# A helical minibinder against a DUF861 protein

An arginine stands at the end of a proline-rich stretch of loop in the target, a DUF861 domain-containing protein from Burkholderiales. Nearby strands offer a mixture of acidic, basic and aromatic side chains. A 94-residue minibinder with three helices is modelled against this site. All structures here are computer-generated, and the effects on binding are predicted from them, not measured.

Target: MPITLLKQTASITTLQPSPPPLRVLSGTSPTTSDLEVLLEGAGGSDTGVWECTPGRFERQIAKAELMHILTGSCTFTPTDGEAISFGAGDTVFFPQNTFGVWDVKETLRKVYVIFG

Starting binder: NNLLEEAKRRAELEKELAKFEKAFEEYAAVLFLFKGGKVSIEELVKALENAKKAWEYIEKNFKEDFIKFGSRYAYNEYKDDVDQAVKEVEEAKQ

Co-folded model of the target and the binder:
Amino acid sequence: MPITLLKQTASITTLQPSPPPLRVLSGTSPTTSDLEVLLEGAGGSDTGVWECTPGRFERQIAKAELMHILTGSCTFTPTDGEAISFGAGDTVFFPQNTFGVWDVKETLRKVYVIFG
Amino acid sequence: NNLLEEAKRRAELEKELAKFEKAFEEYAAVLFLFKGGKVSIEELVKALENAKKAWEYIEKNFKEDFIKFGSRYAYNEYKDDVDQAVKEVEEAKQ
């Protein structure tokens, strides 16, 4: 099985624009972009790079997801829990079925792993 | 395959996405009013069904286009939000 290498993820310029979040809480929808990487031999888990401009929105995270933040900053407030803030250099794990408010303060770029 | 056919598929997807996004926005507004006691459960169910119908049409006819022109991550994000809305209405019925 091949080894997958994502080089210099903070510097990748080929992210593809993607549709905005559905549950926007502010007047301006953020813009998002993504580079998905399918992982052979990972049991249905996948990775990628995602970027989102400032904005405030709700999001359902149905599958467990690990996020390493490359740049930017965000405060996440789970529906039934305390807000957490994170930014560049932080790694955050979201258990399956996590719902809450994303408040992206500075354009956020992350490497993510969605566990299958 | 040819660029013209791709542009047509993309434009069609964008039209359907706009319909879905509007229906989902309306669902979110109705849910807010429902939680405030301002609208009935029947109105909430109808708003969900409108959003679901629009989403299911995209899922059935444009899934691969959504993934190609956007991303699988964004597709799954939207699907997860619809699934969450279904849960919200099921809980409201309890």

Each design is made from, and compared with, the best design so far, called the parent. Edited residues always belong to the binder.

## The rim at Gln60 and Phe99

Gln84Ala shortens a helix 3 residue that rests on target Gln60 and Phe99. The edit is predicted to weaken affinity greatly, and the model cannot place the binder with confidence. A methyl group is probably too short to cover these two residues.

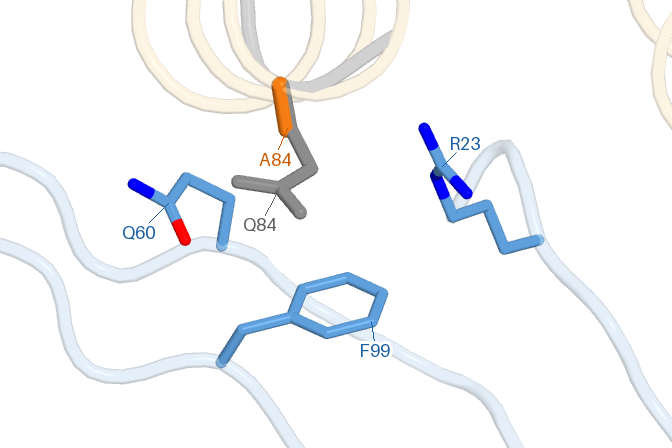
Gln84Ala overlaid on the parent's pose near target Arg23, Gln60 and Phe99, with the old side chain gray, the new one orange and target residues blue. These views use one predicted model apiece and draw its polar contacts as dashes; a bond that most other predictions lack is treated as absent in the text.

Ala74Leu/Gln84Phe enlarges two helix 3 residues, the first touching target Pro19 and the second Gln60 and Phe99. The predicted call is much reduced binding. No reliable pose emerges. Crowding at 74 or the loss of a polar tip at 84 could be responsible, and the pair does not separate them.

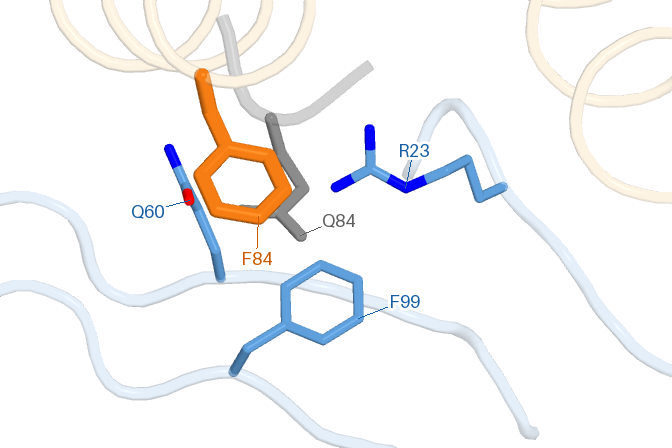
Gln84Phe beside target Arg23, Gln60 and Phe99.

Phe66Leu/Asp80Pro replaces a helix 2 ring that lies on target Pro19 and a helix 3 aspartate that meets Gln60 and Ala62. The computed outcome is a large loss of binding, with the binder's placement uncertain. Proline lacks the amide hydrogen that a helix needs and may distort helix 3, though the smaller residue at 66 could also contribute.

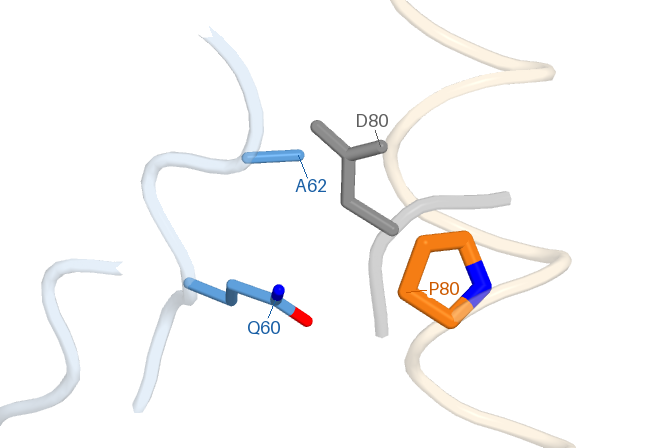
Asp80Pro beside target Gln60 and Ala62.

## The Leu22 loop and the strands around Trp50

Phe20Tyr/Phe24Ile alters two helix 1 rings that sit against target Leu22, with Phe24 also reaching Arg23. In the model, this lowers affinity sharply and leaves no trustworthy pose. A hydroxyl at 20 may be awkward in a nonpolar patch, or the β-branched isoleucine may fit the helix poorly.

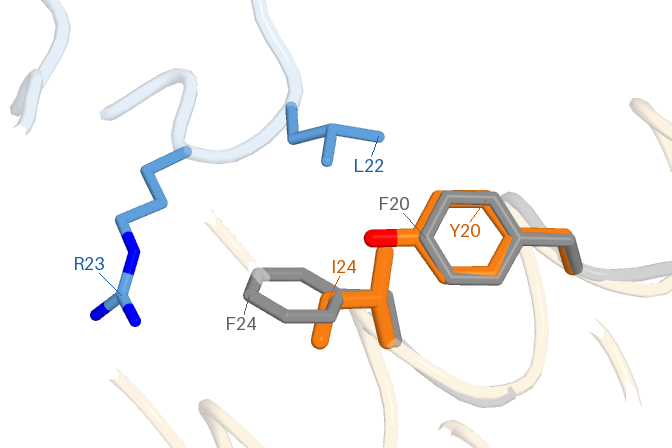
Phe20Tyr/Phe24Ile overlaid on the parent's pose near target Leu22 and Arg23.

Tyr73Arg changes a residue near the start of helix 3. The tyrosine lies against target Asp34, Trp50, Arg59, Glu65, Tyr112 and Ile114, and hydrogen-bonds to Arg59, Glu65 and Lys110. Applied to the parent, the edit is predicted to favor binding, and it is carried forward. The arginine keeps contact with Asp34, Trp50 and Tyr112 and makes a backbone hydrogen bond with Glu36. A long, positive side chain plausibly suits this mix of carboxylates and aromatic rings well enough to offset the like charge of nearby target Arg59.

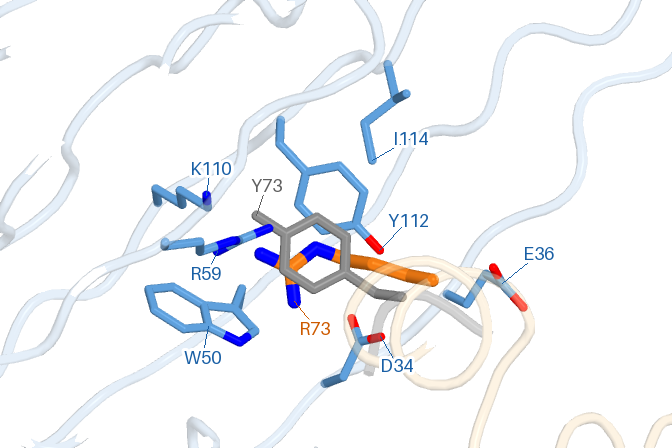
Tyr73Arg among target Asp34, Glu36, Trp50, Arg59, Lys110, Tyr112 and Ile114.

Phe24Tyr adds a hydroxyl to the ring that covers target Leu22 and Arg23. Predicted affinity stays about as it is, and the parent is kept. The tyrosine retains both contacts and hydrogen-bonds to Arg23, but binder Asp81 loses its backbone hydrogen bond with that same arginine. One polar interaction seems to be traded for another.

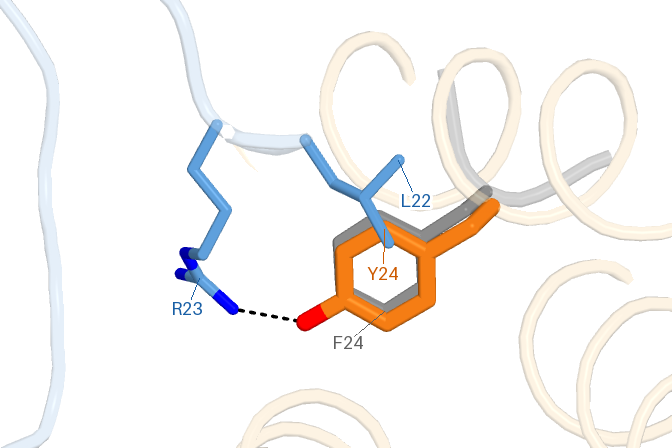
Phe24Tyr beside target Leu22 and Arg23.

Ser71Lys/Ala85Leu replaces a loop serine, which hydrogen-bonds to target Asp34 and touches Glu36, and a helix 3 alanine that only grazes Arg23. The prediction is strongly reduced binding. The lysine bonds to the backbone of target Pro17 instead of Asp34, and the leucine settles on Arg23. Binder Phe66 leaves Pro19, and Asp81 loses its backbone bond with Arg23. Either larger side chain may be displacing useful contacts.

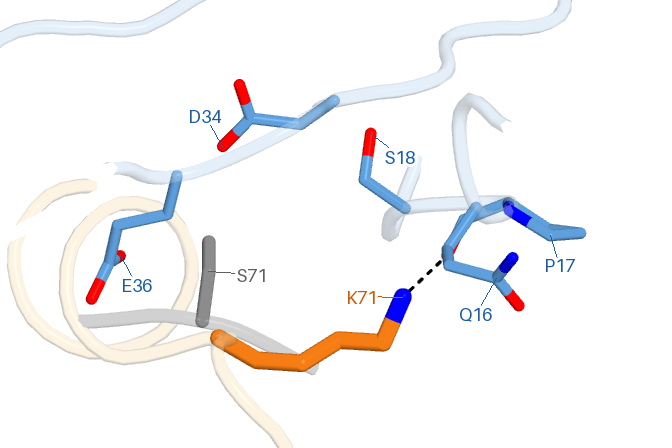
Ser71Lys near target Gln16, Pro17, Ser18, Asp34 and Glu36.

## Around Arg23 and Pro19

Ala28Met/Gly70Phe puts larger side chains at positions in helices 1 and 2 that have no steady contact with the target. The modelled outcome is a large gain in binding, and this design becomes the parent. Met28 lies on target Arg23 and Phe70 on Pro19, while binder Arg73 gains a hydrogen bond to target Ser18. Both the arginine's hydrocarbon stem and the proline ring offer nonpolar surface, so covering them probably helps, although neither edit can be credited alone.

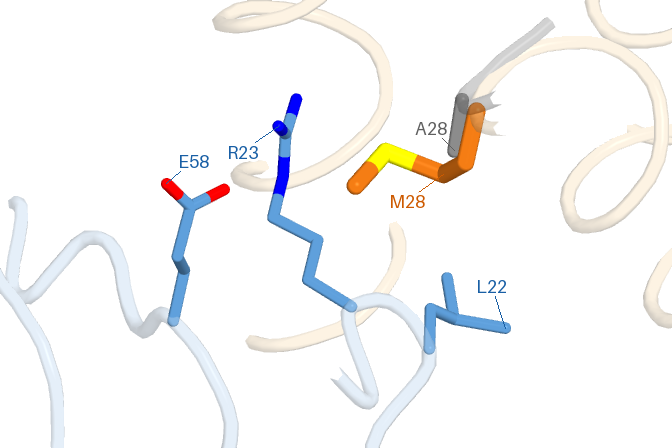
Ala28Met near target Leu22, Arg23 and Glu58.

Glu42Asp shortens an acidic helix 2 residue that makes no lasting target contact. Computed affinity is essentially unchanged, and the edit is not kept. The aspartate also stays clear of the target and carries the same charge, so the interface has little reason to respond.

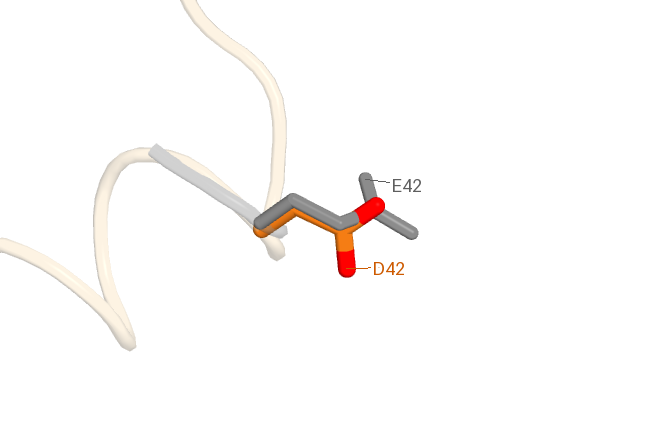
Glu42Asp, with no target residue close enough to draw.

Phe70Ile/Ala85Gln exchanges the new ring on target Pro19 and the alanine at the edge of Arg23. Relative to the parent, the pair is predicted to disfavor binding. Ile70 still touches Pro19, and Gln85 hardly engages Arg23. However, binder Phe66 loses Pro19, Arg73 loses Trp50, and Asp81 loses its backbone bond with Arg23. These shifts may outweigh the contacts gained elsewhere, but which edit causes them is unclear.

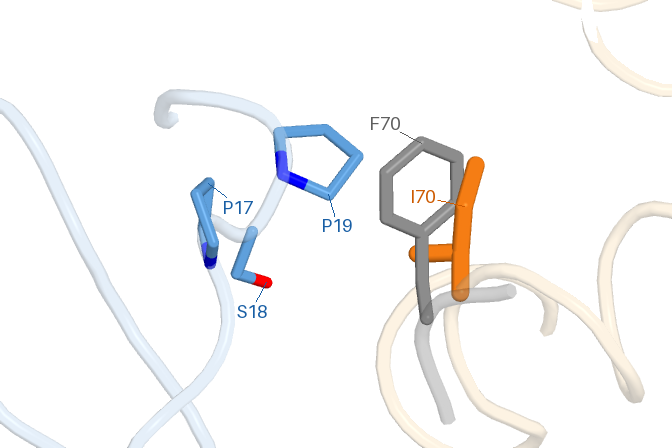
Phe70Ile beside target Pro17, Ser18 and Pro19.

## The charged surface near Asp34

Arg73Glu/Glu88Arg reverses two charges on helix 3. In this parent, Arg73 forms a salt bridge with target Asp34 and lies on Trp50, Tyr112 and Ile114, while Glu88 pairs with target Arg23. The edits are expected to weaken affinity severely, and the model finds no dependable arrangement for the complex. Each former salt bridge would become a meeting of like charges, a likely explanation, though the share of each is unknown.

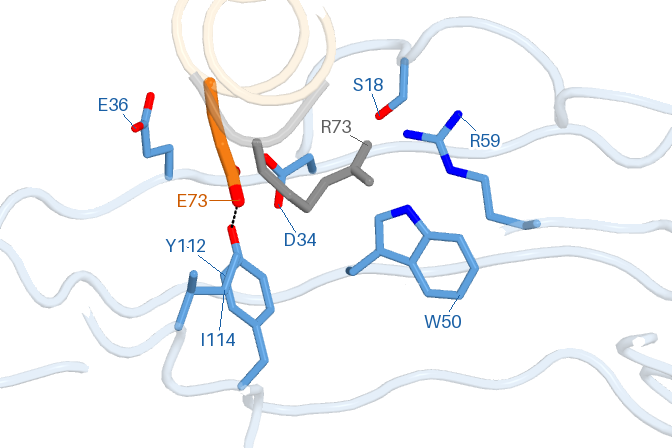
Arg73Glu among target Ser18, Asp34, Glu36, Trp50, Arg59, Tyr112 and Ile114.

Ala74Glu introduces an acid where the alanine only brushes target Ser18, Pro19 and Asp34. The predicted call is reduced binding. The glutamate hydrogen-bonds to Ser18 and Trp50 and forms a salt bridge with Arg59, but it also approaches the negative Asp34. Binder Arg72 loses its salt bridge with target Asp46, and Arg73 its bond to Ser18. Repulsion and disturbed neighbors apparently cost more than the new bonds return.

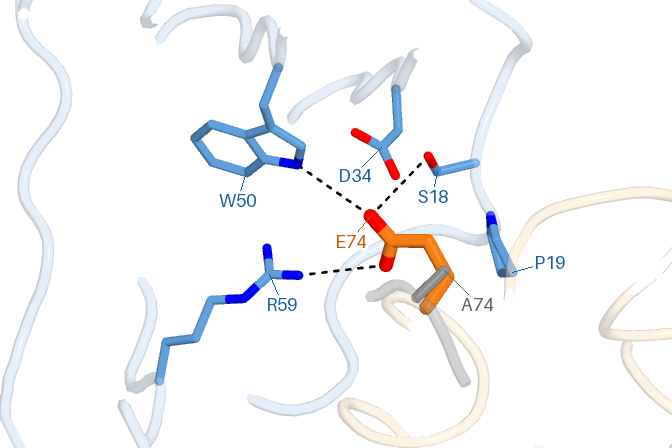
Ala74Glu among target Ser18, Pro19, Asp34, Trp50 and Arg59.

## The helices facing Leu22 and Arg23

Phe20Leu/Phe24Met replaces both helix 1 rings over target Leu22, including the one that reaches Arg23. The computed outcome is a gain in binding, and both edits pass into the parent. The new residues keep the same partners. Binder Asp81 now also presses against target Arg23 and Arg59 and forms a salt bridge with Arg59, while Arg73 moves off Trp50 and away from Arg59's like charge. Slimmer, more flexible side chains may let helix 3 seat more comfortably.

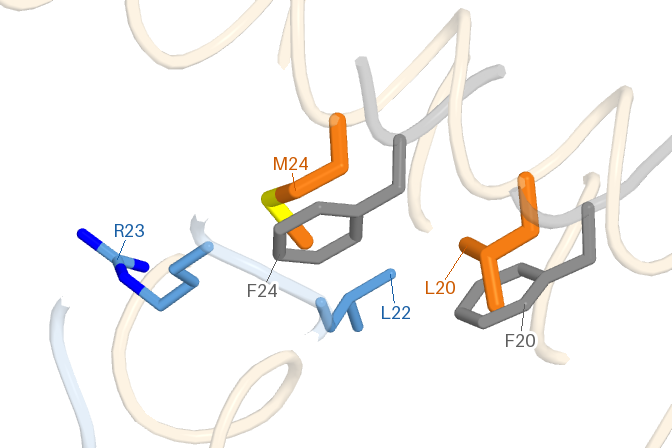
Phe20Leu/Phe24Met beside target Leu22 and Arg23.

Leu31Ala trims a helix 1 residue that has only marginal contact with target Arg23. The model keeps affinity about where it was, and the parent stands. The alanine makes no steady contact, while binder Glu77 gains a salt bridge with target Arg59. The leucine probably contributes little to the interface.

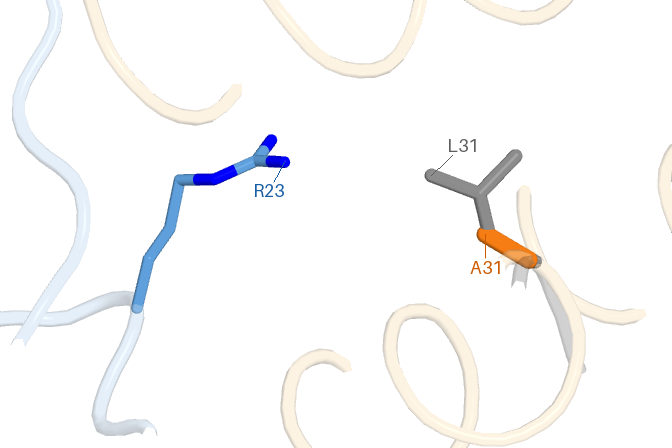
Leu31Ala near target Arg23.

Val82Ile/Gln84Tyr enlarges a helix 3 valine that skims target Leu22 and the glutamine on Gln60 and Phe99. The pair is predicted to be binding-neutral and is not adopted. Ile82 reaches Leu22, and Tyr84 keeps both of the glutamine's partners. Binder Asp81 loses its backbone bond with Arg23 and its salt bridge with Arg59, which pairs with binder Glu77 instead. Gains and losses appear to balance.

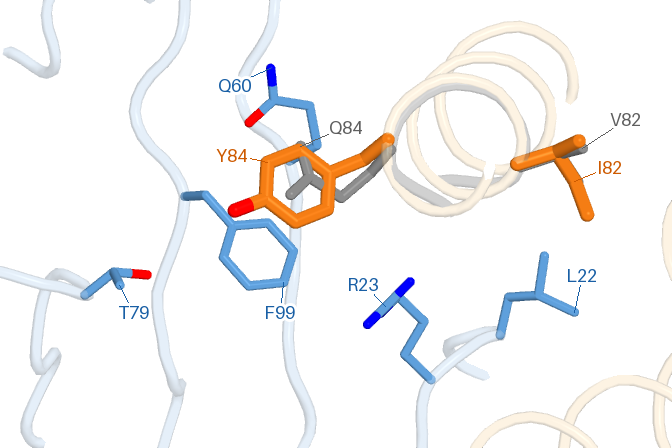
Val82Ile/Gln84Tyr near target Leu22, Arg23, Gln60, Thr79 and Phe99.

Ala85Met/Glu88Gln lengthens the alanine bordering target Arg23 and neutralizes the glutamate that pairs with Arg23 while lying close to Glu58. Modelled affinity weakens greatly. Met85 covers Arg23, but Gln88 scarcely reaches it, and the arginine pairs with binder Asp81 instead. Farther off, binder Arg72 loses its bonds with target Glu36 and Asp46. The missing charge at 88, the bulk at 85, or both may unsettle the whole pose.

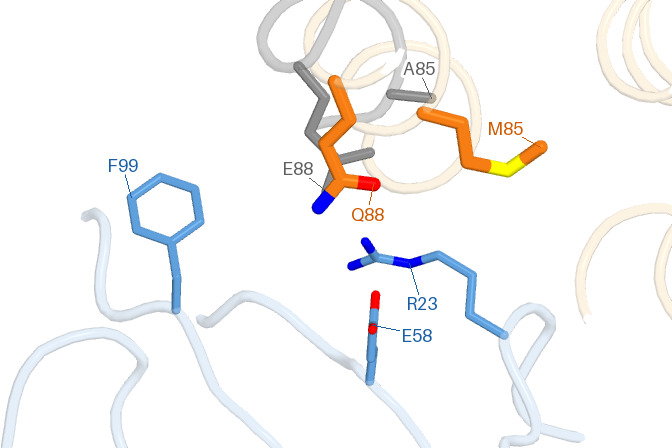
Ala85Met/Glu88Gln near target Arg23, Glu58 and Phe99.

Asp81Glu adds one methylene to a well-connected helix 3 residue. The aspartate touches target Leu22, makes a backbone hydrogen bond with Arg23, pairs with Arg59 and bonds to the backbone of Gln60. The prediction is reduced binding. The glutamate stays among these residues and keeps the Gln60 bond, but loses the Arg23 bond and the Arg59 salt bridge. Since the charge is the same, length is the likely problem.

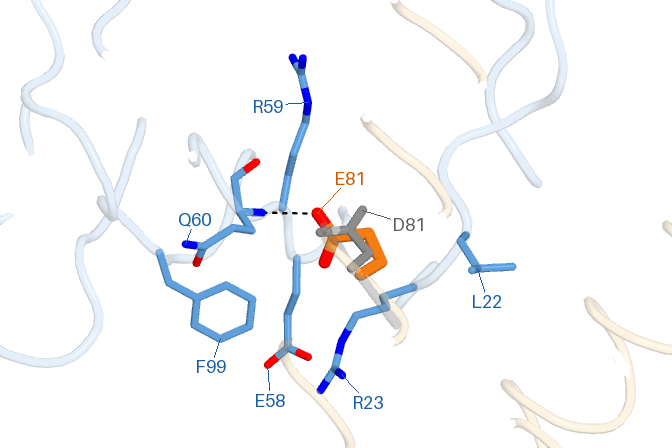
Asp81Glu among target Leu22, Arg23, Glu58, Arg59, Gln60 and Phe99.

Glu21Arg/Gln84Leu reverses a helix 1 charge at the fringe of target Pro20 and Leu22, and removes the amide resting on Gln60 and Phe99. The expected outcome is a loss of binding. Arg21 lies on Pro20, while Leu84 touches Arg23 and Phe99 but leaves Gln60. Binder Asp81 also loses its backbone bond with Arg23. Leucine may be a poor partner for the polar Gln60, although the arginine's role is not isolated.

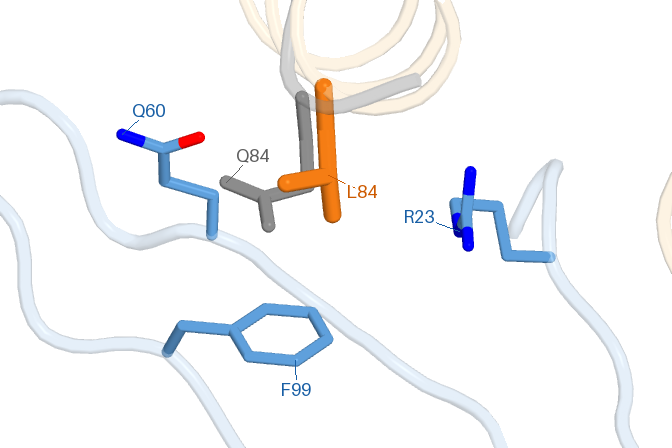
Gln84Leu beside target Arg23, Gln60 and Phe99.

Phe70Ala/Gln84Arg removes a ring from target Pro19 and lengthens the residue on Gln60 and Phe99. Predicted affinity is about unchanged, so the parent remains. Ala70 touches Ser18 and Pro19, binder Phe69 gains a backbone hydrogen bond with target Gln16, and Arg84 keeps the glutamine's partners. The ring at 70 thus seems dispensable in this combination, perhaps because alanine permits a closer approach.

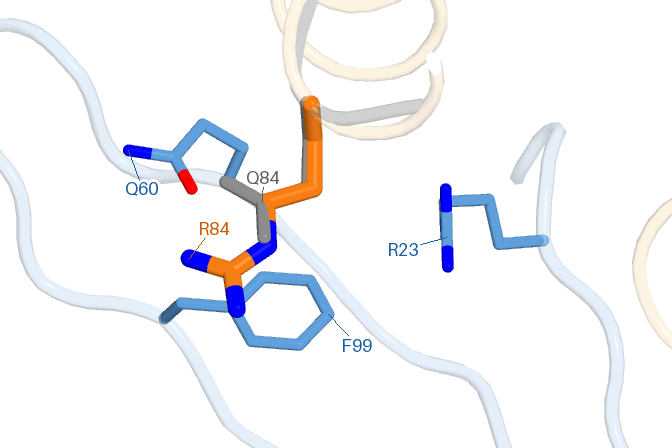
Gln84Arg beside target Arg23, Gln60 and Phe99.

## What the site asks of a binder

The best design carries Phe20Leu/Phe24Met/Ala28Met/Gly70Phe/Tyr73Arg. It is predicted to bind far better than the starting binder, and its interface is modelled with confidence.

Final binder: NNLLEEAKRRAELEKELAKLEKAMEEYMAVLFLFKGGKVSIEELVKALENAKKAWEYIEKNFKEDFIKFFSRRAYNEYKDDVDQAVKEVEEAKQ

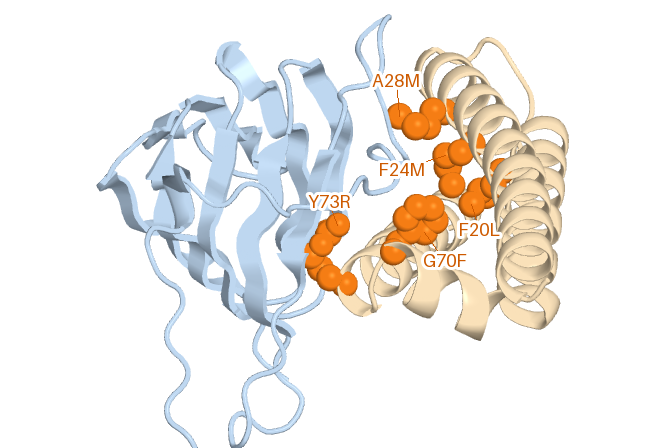
The final complex, with the target pale blue, the binder pale orange and side chains that differ from the start shown as orange spheres.

The predictions favor nonpolar cover for the target's loop. Flexible aliphatic residues at binder positions 20, 24 and 28 lie on Leu22 and Arg23. Binder Phe66 and Phe70 meet Pro19, although alanine can serve at 70 alongside Arg84. Binder Tyr78, never edited, spans Pro19 and Leu22.

Polar contacts appear to depend on both charge and reach. The models favor arginine at 73 for target Asp34 and its aromatic neighbors, and the short aspartate at 81 for Arg23, Arg59 and Gln60. They also retain binder Ser71 at Asp34, Arg72 at Asp46 and Glu88 at Arg23. Position 84 seems to need a long side chain with a polar end against Gln60 and Phe99. Glutamine serves, and tyrosine and arginine are tolerated in the pairs tried.

The clearest things to avoid, on these predictions, are glutamate at 74 or 81 and alanine at 84. Proline at 80, lysine at 71, larger residues at 85, and reversed charges at 73 and 88 are also suspect, though each is seen only together with another edit. A new contact seems worthwhile only when it spares the useful ones around it.